# Reading the interface of a minibinder for a cyanovirin-N domain protein

The target is a cyanovirin-N domain-containing protein from Alphaproteobacteria, possibly a single domain of it. Its binding site spans strands, loops and a short helical stretch.

Target sequence: MKVFLVASALVLSATAASAADPSSFQNTCSNIWFHYTDDGGAEIVATCLTADGMPKETSIAMPGIGNKDGSLVMEGGSASFQKSCGSIMLHPSIDGVELTASCRKVDGSFEEASISIDGISNENGTLSN

Starting minibinder, 63 residues: SAEDFADVPMDQEEKQVAHDILEDVERGGAEEVLEMLGPLKPDRREKYFRVLRKILDRIFGQQ

Predicted structure:
């Protein structure tokens, strides 16, 4: 007499698709735009609501975006894309913030590129990441 | 300077475009700015040209 126990293993895999945390500052900030700094760097400027509902002008360093042959890539560190890209615009939506630019390629022509700006929030009227 | 155009009728997005155009001209010159506009999507490119026309009319308008 043979007794076989069949145990069905319930696979409890929570497959979370890892997504970068989208920006949220666009929900409580207005007048969001790109700014060249005096030293040739890049920043995001905005008017953000404090916890008390008061408007406050604030800025944060642009994430470390680079131009790789006309494409925008996240490289970390200081932003460098503004050295070879122009027509730089920020496009807020309920889902996040997109940056678009016209970027110079190695062959000398321009190409429109875009990249998601993630991880920026409004902390009591100050942009933070 | 964007303040030089404060009396030109522009909405907030047009003001951002005007600021962007003026910065780009100072950095790379007018010919390069026109080259930058070529690859933009038609809707965005038309918005840039509309604002550029307002800037040029202000600068070169006849008195």

The binder's first helix lies along target Trp33, Tyr36 and Ser87. Its second helix meets target Arg104 and Phe110, while the following loop and third helix reach target Glu112 and Met89.

All structures and mutation effects here come from computational prediction, not measurement. Each variant mutates the baseline, the best binder so far, and residues belong to the binder unless marked as the target's.

## Glu23Ser and Glu32Ile

Glu23 rests on target Tyr36, while Glu32 forms a salt bridge with target Arg104 and touches target Phe110. What do Glu23Ser and Glu32Ile do?

The variant is predicted to bind more weakly, so the start remains the baseline. No reliable pose emerges to explain why, though isoleucine cannot form a salt bridge.

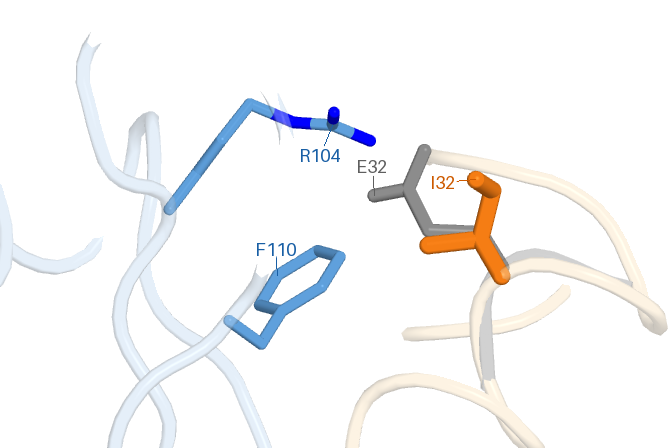
Glu32Ile beside target Arg104 and Phe110, with the old side chain gray, the new one orange and target residues blue. Here and below, any dashes link polar atoms that lie close in one sampled model; only those that persist from model to model count as bonds in the text.

## Gln16His and Gly28Phe

In the first helix, Gln16 lies against target Trp33, and Gly28 has no lasting contact. How do Gln16His and Gly28Phe fare?

Predicted binding is much tighter, and both mutations enter the baseline. His16 keeps the tryptophan contact and hydrogen-bonds to the backbone of target Phe34, while Phe28 covers target Lys83, Ser84 and Cys85. The added buried surface may outweigh packing lost at positions 17, 19 and 20, but neither mutation can take sole credit.

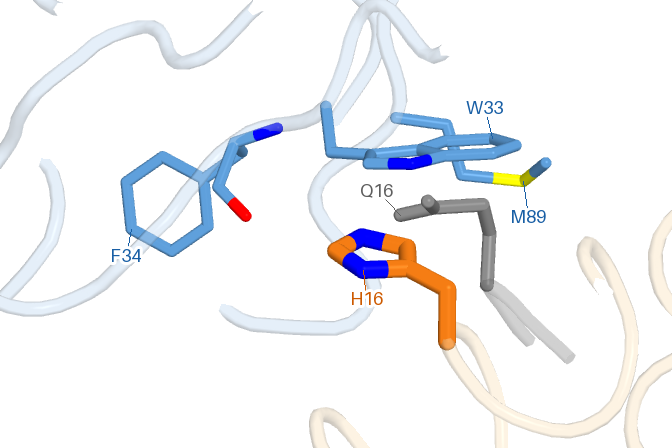
Gln16His with target Trp33, Phe34 and Met89.

## Glu13Trp and Lys41Tyr

Glu13 grazes target Trp33 and Met89. In the loop, Lys41 holds target Glu112 through a salt bridge and a backbone hydrogen bond. What follows from Glu13Trp and Lys41Tyr?

This pair is predicted to bind more weakly and is dropped. Trp13 settles on target Met89, and Tyr41 keeps only the backbone bond, so the lost charge pairing may cost more than the new packing returns.

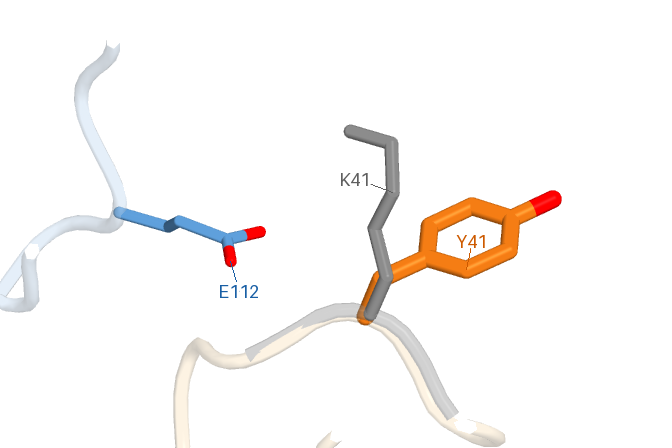
Lys41Tyr with target Glu112.

## Leu40Gln and Lys41Gln

Leu40 sits against target Ser87 and Glu112, the latter also Lys41's partner. What happens with Leu40Gln and Lys41Gln?

Binding is predicted to be far weaker, and the baseline stands. Neither glutamine holds a steady contact, and Pro39 leaves target Phe110 and Glu111. The loop seems to lose its anchorage, despite new salt bridges from Arg44 and Arg45.

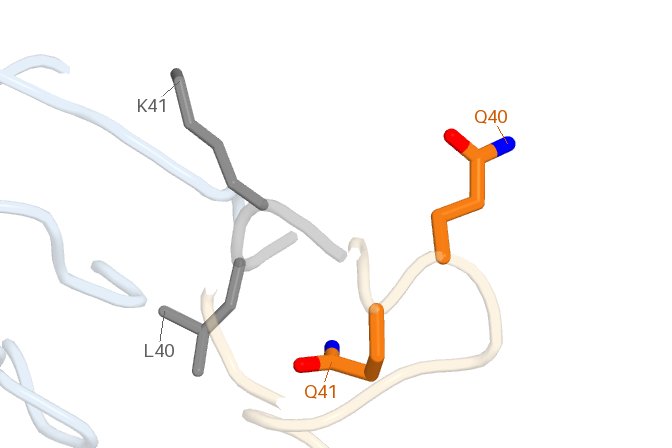
Leu40Gln and Lys41Gln, with the old binder laid onto the new pose.

## Glu23Lys and Glu32His

Glu23 still touches target Tyr36, and Glu32 pairs with target Arg104. Where do Glu23Lys and Glu32His lead?

They lead to much weaker predicted binding and are discarded. Lys23 stays on the tyrosine and His32 meets target Phe110, but the salt bridge disappears. That loss, the charge reversal at position 23, or both could be responsible.

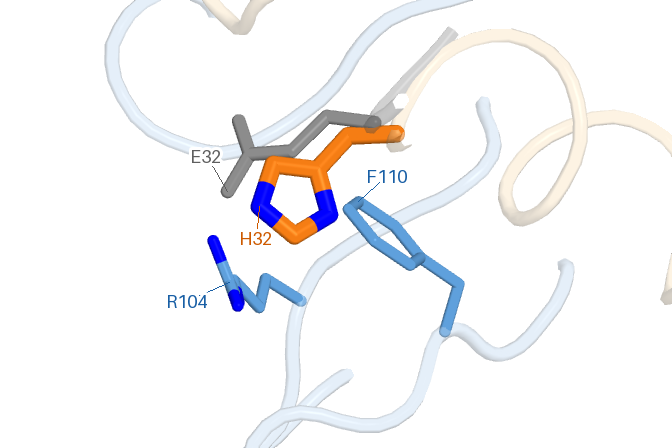
Glu32His with target Arg104 and Phe110.

## Asp20Asn and Glu23Asp

Asp20 only brushes target Phe34 and Ile88, a helical turn from Glu23 on target Tyr36. Asp20Asn removes a charge and Glu23Asp shortens a side chain: what is the effect?

Predicted binding is about the same, so the baseline stays. Asn20 makes only glancing contacts and Asp23 still reaches the tyrosine, which fits a conservative exchange. Extra contacts from His16 and Glu35 bring no evident benefit.

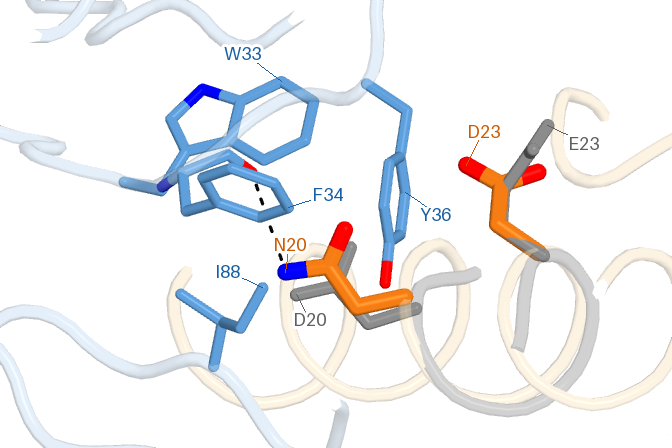
Asp20Asn and Glu23Asp with target Trp33, Phe34, Tyr36 and Ile88.

## Asp20Asn and Leu37Ser

Leu37, in the second helix, skims target Ser87. What if Leu37Ser accompanies Asp20Asn at the lightly engaged position 20?

The variant is predicted to bind more tightly and becomes the baseline. Asn20 now lies on target Trp33 and hydrogen-bonds to the backbone of target Phe34, while Ser37 has no stable contact. Since Asp20Asn brings no gain alongside Glu23Asp, its value may depend on its neighbors, or Leu37Ser may help indirectly.

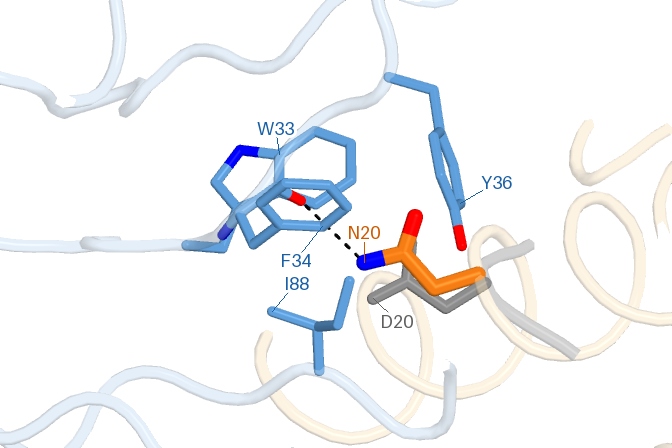
Asp20Asn with target Trp33, Phe34, Tyr36 and Ile88.

## Asp24Gln and Met36Phe

Asp24 hydrogen-bonds to target Tyr36 and the backbone of target Ser87. Met36 nestles against target Gly86 and Phe110, with a backbone bond to target Ser102. How does the site receive Asp24Gln and Met36Phe?

Modelled binding weakens, and neither is kept. The hydrogen bonds survive and both residues add packing, but Phe28, Lys41 and Arg44 each lose some contact. The extra bulk may unsettle the fit elsewhere.

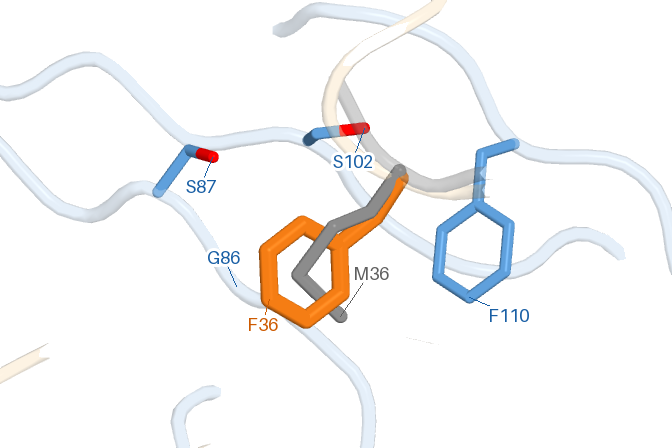
Met36Phe with target Gly86, Ser87, Ser102 and Phe110.

## Asn20Phe and Lys41Asn

Asn20 engages target Trp33 and Phe34, and Lys41 holds target Glu112. What comes of Asn20Phe and Lys41Asn?

This variant is expected to bind far more weakly and is set aside. Its placement is too uncertain to read contacts from. Chemically, phenylalanine lacks asparagine's hydrogen-bonding amide, and asparagine lacks lysine's reach and charge.

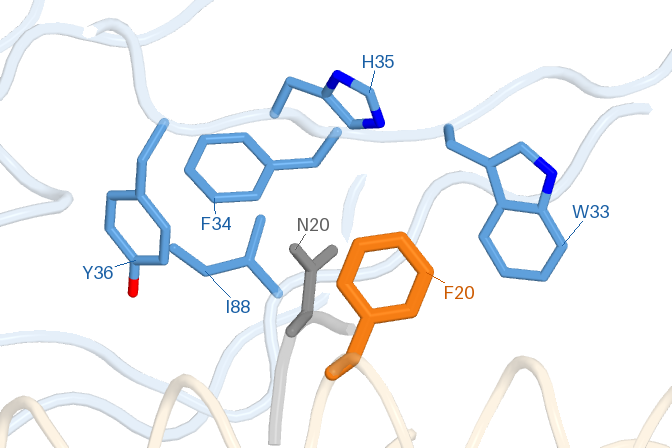
Asn20Phe with target Trp33, Phe34, His35, Tyr36 and Ile88.

## His19Arg and Arg45Lys

His19 leans on target Trp33, while Arg45 in the third helix has no regular partner. Do His19Arg and Arg45Lys matter?

They weaken predicted binding, leaving the baseline in place. Arg19 still touches the tryptophan and Lys45 stays free, but Asn20 trades target Trp33 and Phe34 for the backbone of target Ile88. Disturbing this neighbor may be the cost.

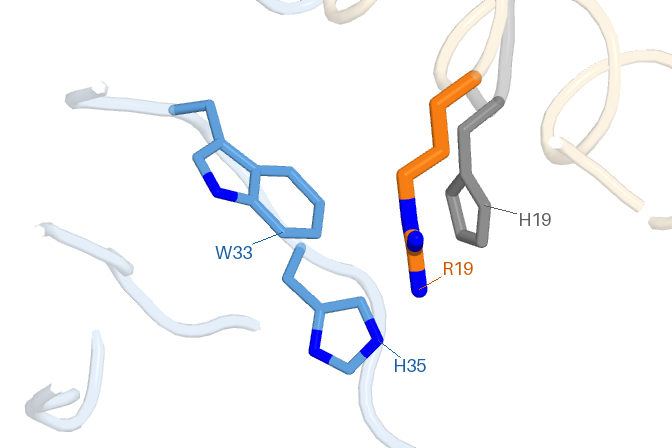
His19Arg with target Trp33 and His35.

## Glu35Arg and Pro39Val

Glu35 touches target Phe110, and the loop's Pro39 covers target Phe110 and Glu111. How do Glu35Arg and Pro39Val compare?

Computed binding is essentially unchanged, and they are not carried forward. Both preserve the packing, although Arg35 brings a like charge near target Arg104. New contacts from Met36 and Leu40 might offset that repulsion.

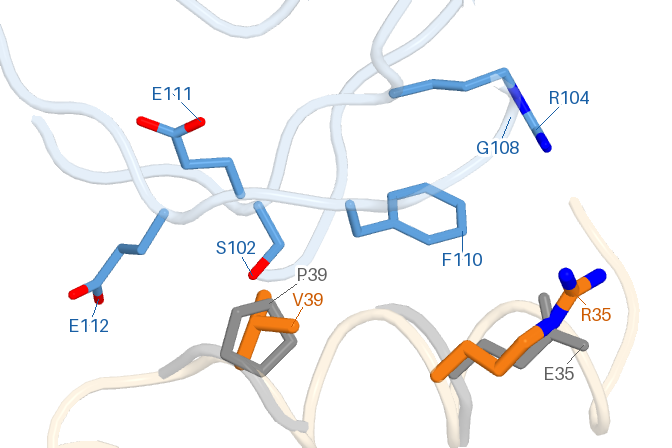
Pro39Val and Glu35Arg with target Arg104, Phe110, Glu111 and nearby residues.

## Asn20Leu and Pro39Glu

Asn20 bonds to the backbone of target Phe34, and Pro39 rests on target Phe110 and Glu111. What would you expect from Asn20Leu and Pro39Glu?

The prediction is weaker binding, so the baseline holds. Leu20 contacts target Phe34, Ser87 and Met89 without the hydrogen bond. Glu39 keeps proline's contacts but puts an acid beside target Glu111. Either change could hurt.

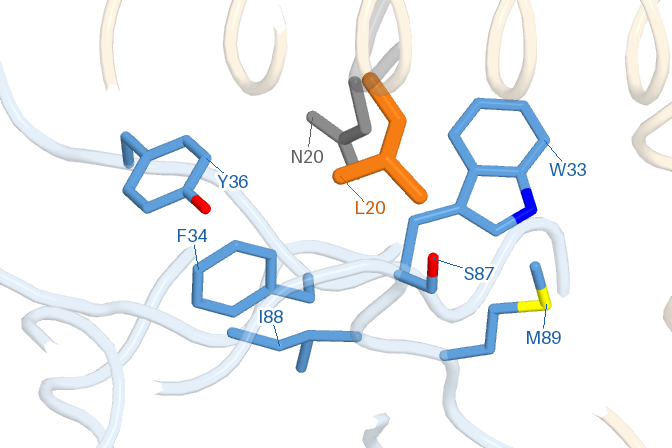
Asn20Leu with target Trp33, Phe34, Ser87, Met89 and nearby residues.

## His16Trp and Arg27Met

His16 meets target Asn31 and Trp33, and Arg27 lies along target Tyr36. How does the first helix respond to His16Trp and Arg27Met?

Predicted binding falls sharply, and both are dropped. Met27 keeps the tyrosine, but Trp16 contacts only target Trp33, which His19 and Asn20 no longer pack against. The larger ring may crowd them out, though losing arginine's charge could also matter.

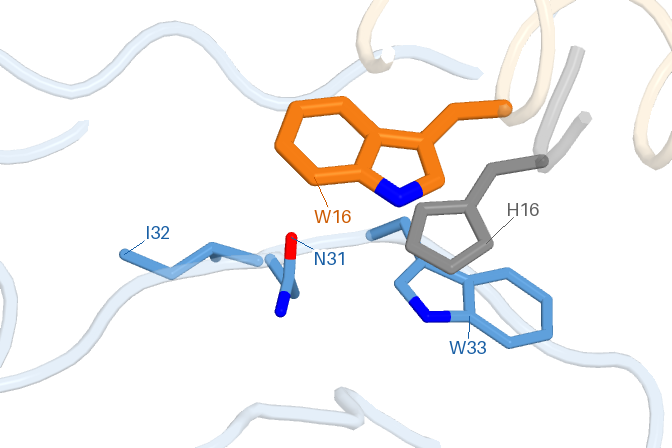
His16Trp with target Asn31, Ile32 and Trp33.

## Lys47Leu and Tyr48Trp

In the third helix, Lys47 has no persistent target contact, and Tyr48 touches target Ser87 and Met89. What do Lys47Leu and Tyr48Trp bring?

Together they are predicted to tighten binding, and both join the baseline. Trp48 rests on target Met89, Leu47 stays off the target, and Glu35 gains a salt bridge to target Arg104. A broad ring plausibly suits methionine, though leucine might contribute by steadying the binder.

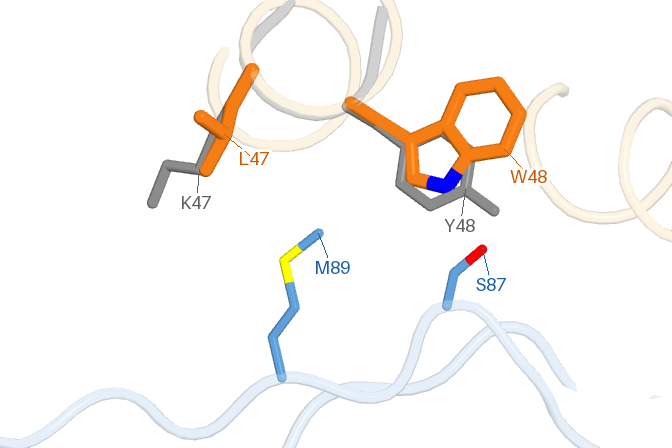
Tyr48Trp and Lys47Leu with target Ser87 and Met89.

## Asp24Leu and Phe28Val

Asp24 hydrogen-bonds to target Tyr36 and Ser87, while Phe28 covers target Lys83 and Cys85. What results from Asp24Leu and Phe28Val?

The variant is predicted to bind much more weakly and is not kept. It has no dependable pose, but leucine cannot make aspartate's side-chain bonds, and valine offers less surface than phenylalanine.

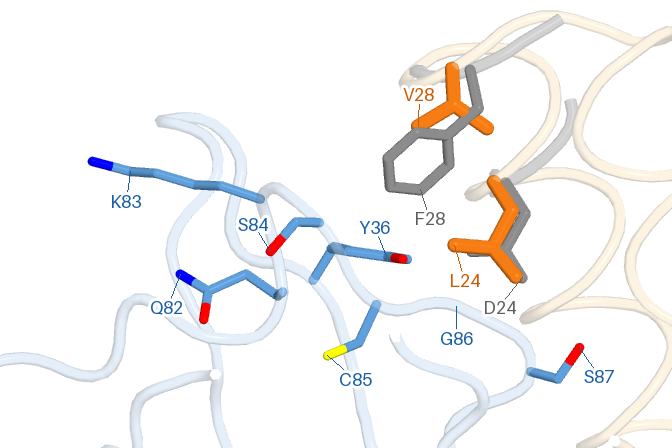
Phe28Val and Asp24Leu laid onto the earlier design's pose, with target Tyr36 and Gln82 through Ser87.

## Glu23Leu and Pro39Tyr

Glu23 borders target Tyr36, and Pro39 sits on target Phe110 and Glu111. Which way do Glu23Leu and Pro39Tyr move the design?

Far weaker binding is predicted, so the baseline remains. Leu23 keeps its contact, while Tyr39 touches target Phe110 and bonds to its backbone but leaves target Glu111. His16, His19 and Asn20 all lose packing, suggesting a less well seated first helix.

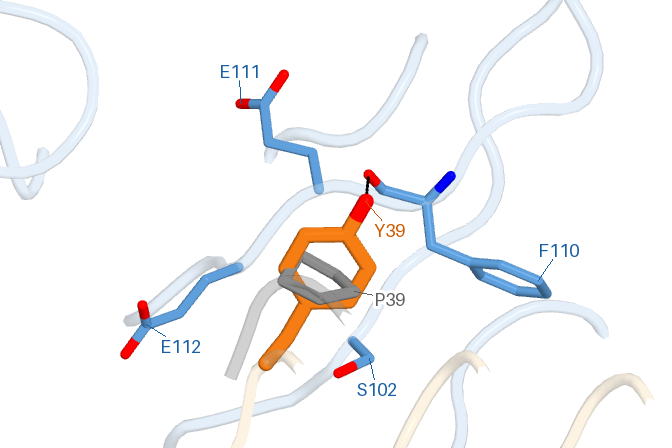
Pro39Tyr with target Ser102, Phe110, Glu111 and Glu112.

## Arg27Ile and Met36Phe

Arg27 flanks target Tyr36, and Met36 engages target Gly86, Ser102 and Phe110. How do Arg27Ile and Met36Phe turn out?

This pair is modelled to bind much more weakly and is discarded. Ile27 retains the tyrosine, but the binder shifts and Phe36 lacks the backbone bond to target Ser102. Both variants with Phe36 lose ground, hinting that a rigid ring fits poorly here, though neither isolates it.

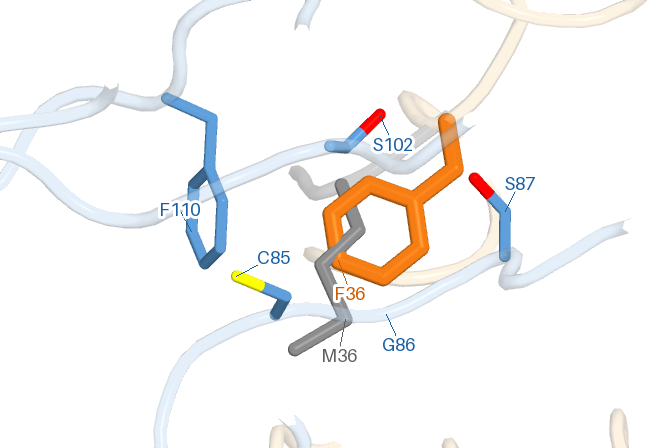
Met36Phe with target Cys85, Gly86, Ser87, Ser102 and Phe110.

## The resulting design and the target's preferences

The best design carries Gln16His, Asp20Asn, Gly28Phe, Leu37Ser, Lys47Leu and Tyr48Trp. It is predicted to bind far more tightly than the start, with a confidently modelled interface.

Its sequence: SAEDFADVPMDQEEKHVAHNILEDVERFGAEEVLEMSGPLKPDRRELWFRVLRKILDRIFGQQ

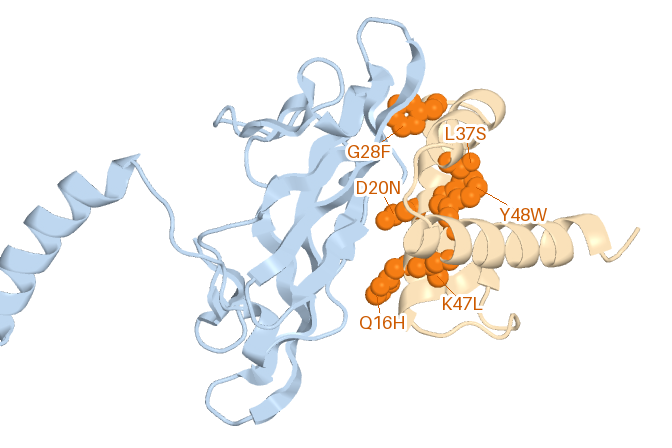
The whole final complex, with the target pale blue, the binder pale orange and side chains that differ from the start as orange spheres.

Because the mutations come in pairs, preferences at single positions are inferences. Along the first helix, the predictions favor moderately sized polar residues around target Trp33 and Phe34: His16, His19 and Asn20. They also favor an acid at 23 and arginine at 27 beside target Tyr36, a compact hydrogen-bonding Asp24, and an aromatic Phe28 over target Lys83 and Cys85.

Further along, they favor an acidic Glu32 facing target Arg104, a flexible Met36 against target Gly86 and Phe110, and a hydrophobic Leu40 with basic Lys41 and Arg44 around target Glu112. Trp48, accompanied by Leu47, suits target Met89.

Variants with hydrophobic residues at 20 or 24, larger rings at 16 or 36, no acid at 23 and 32, or replacements for Leu40 or Lys41 are all predicted to bind more weakly. Position 39 appears to tolerate valine, whereas glutamate and tyrosine look best avoided.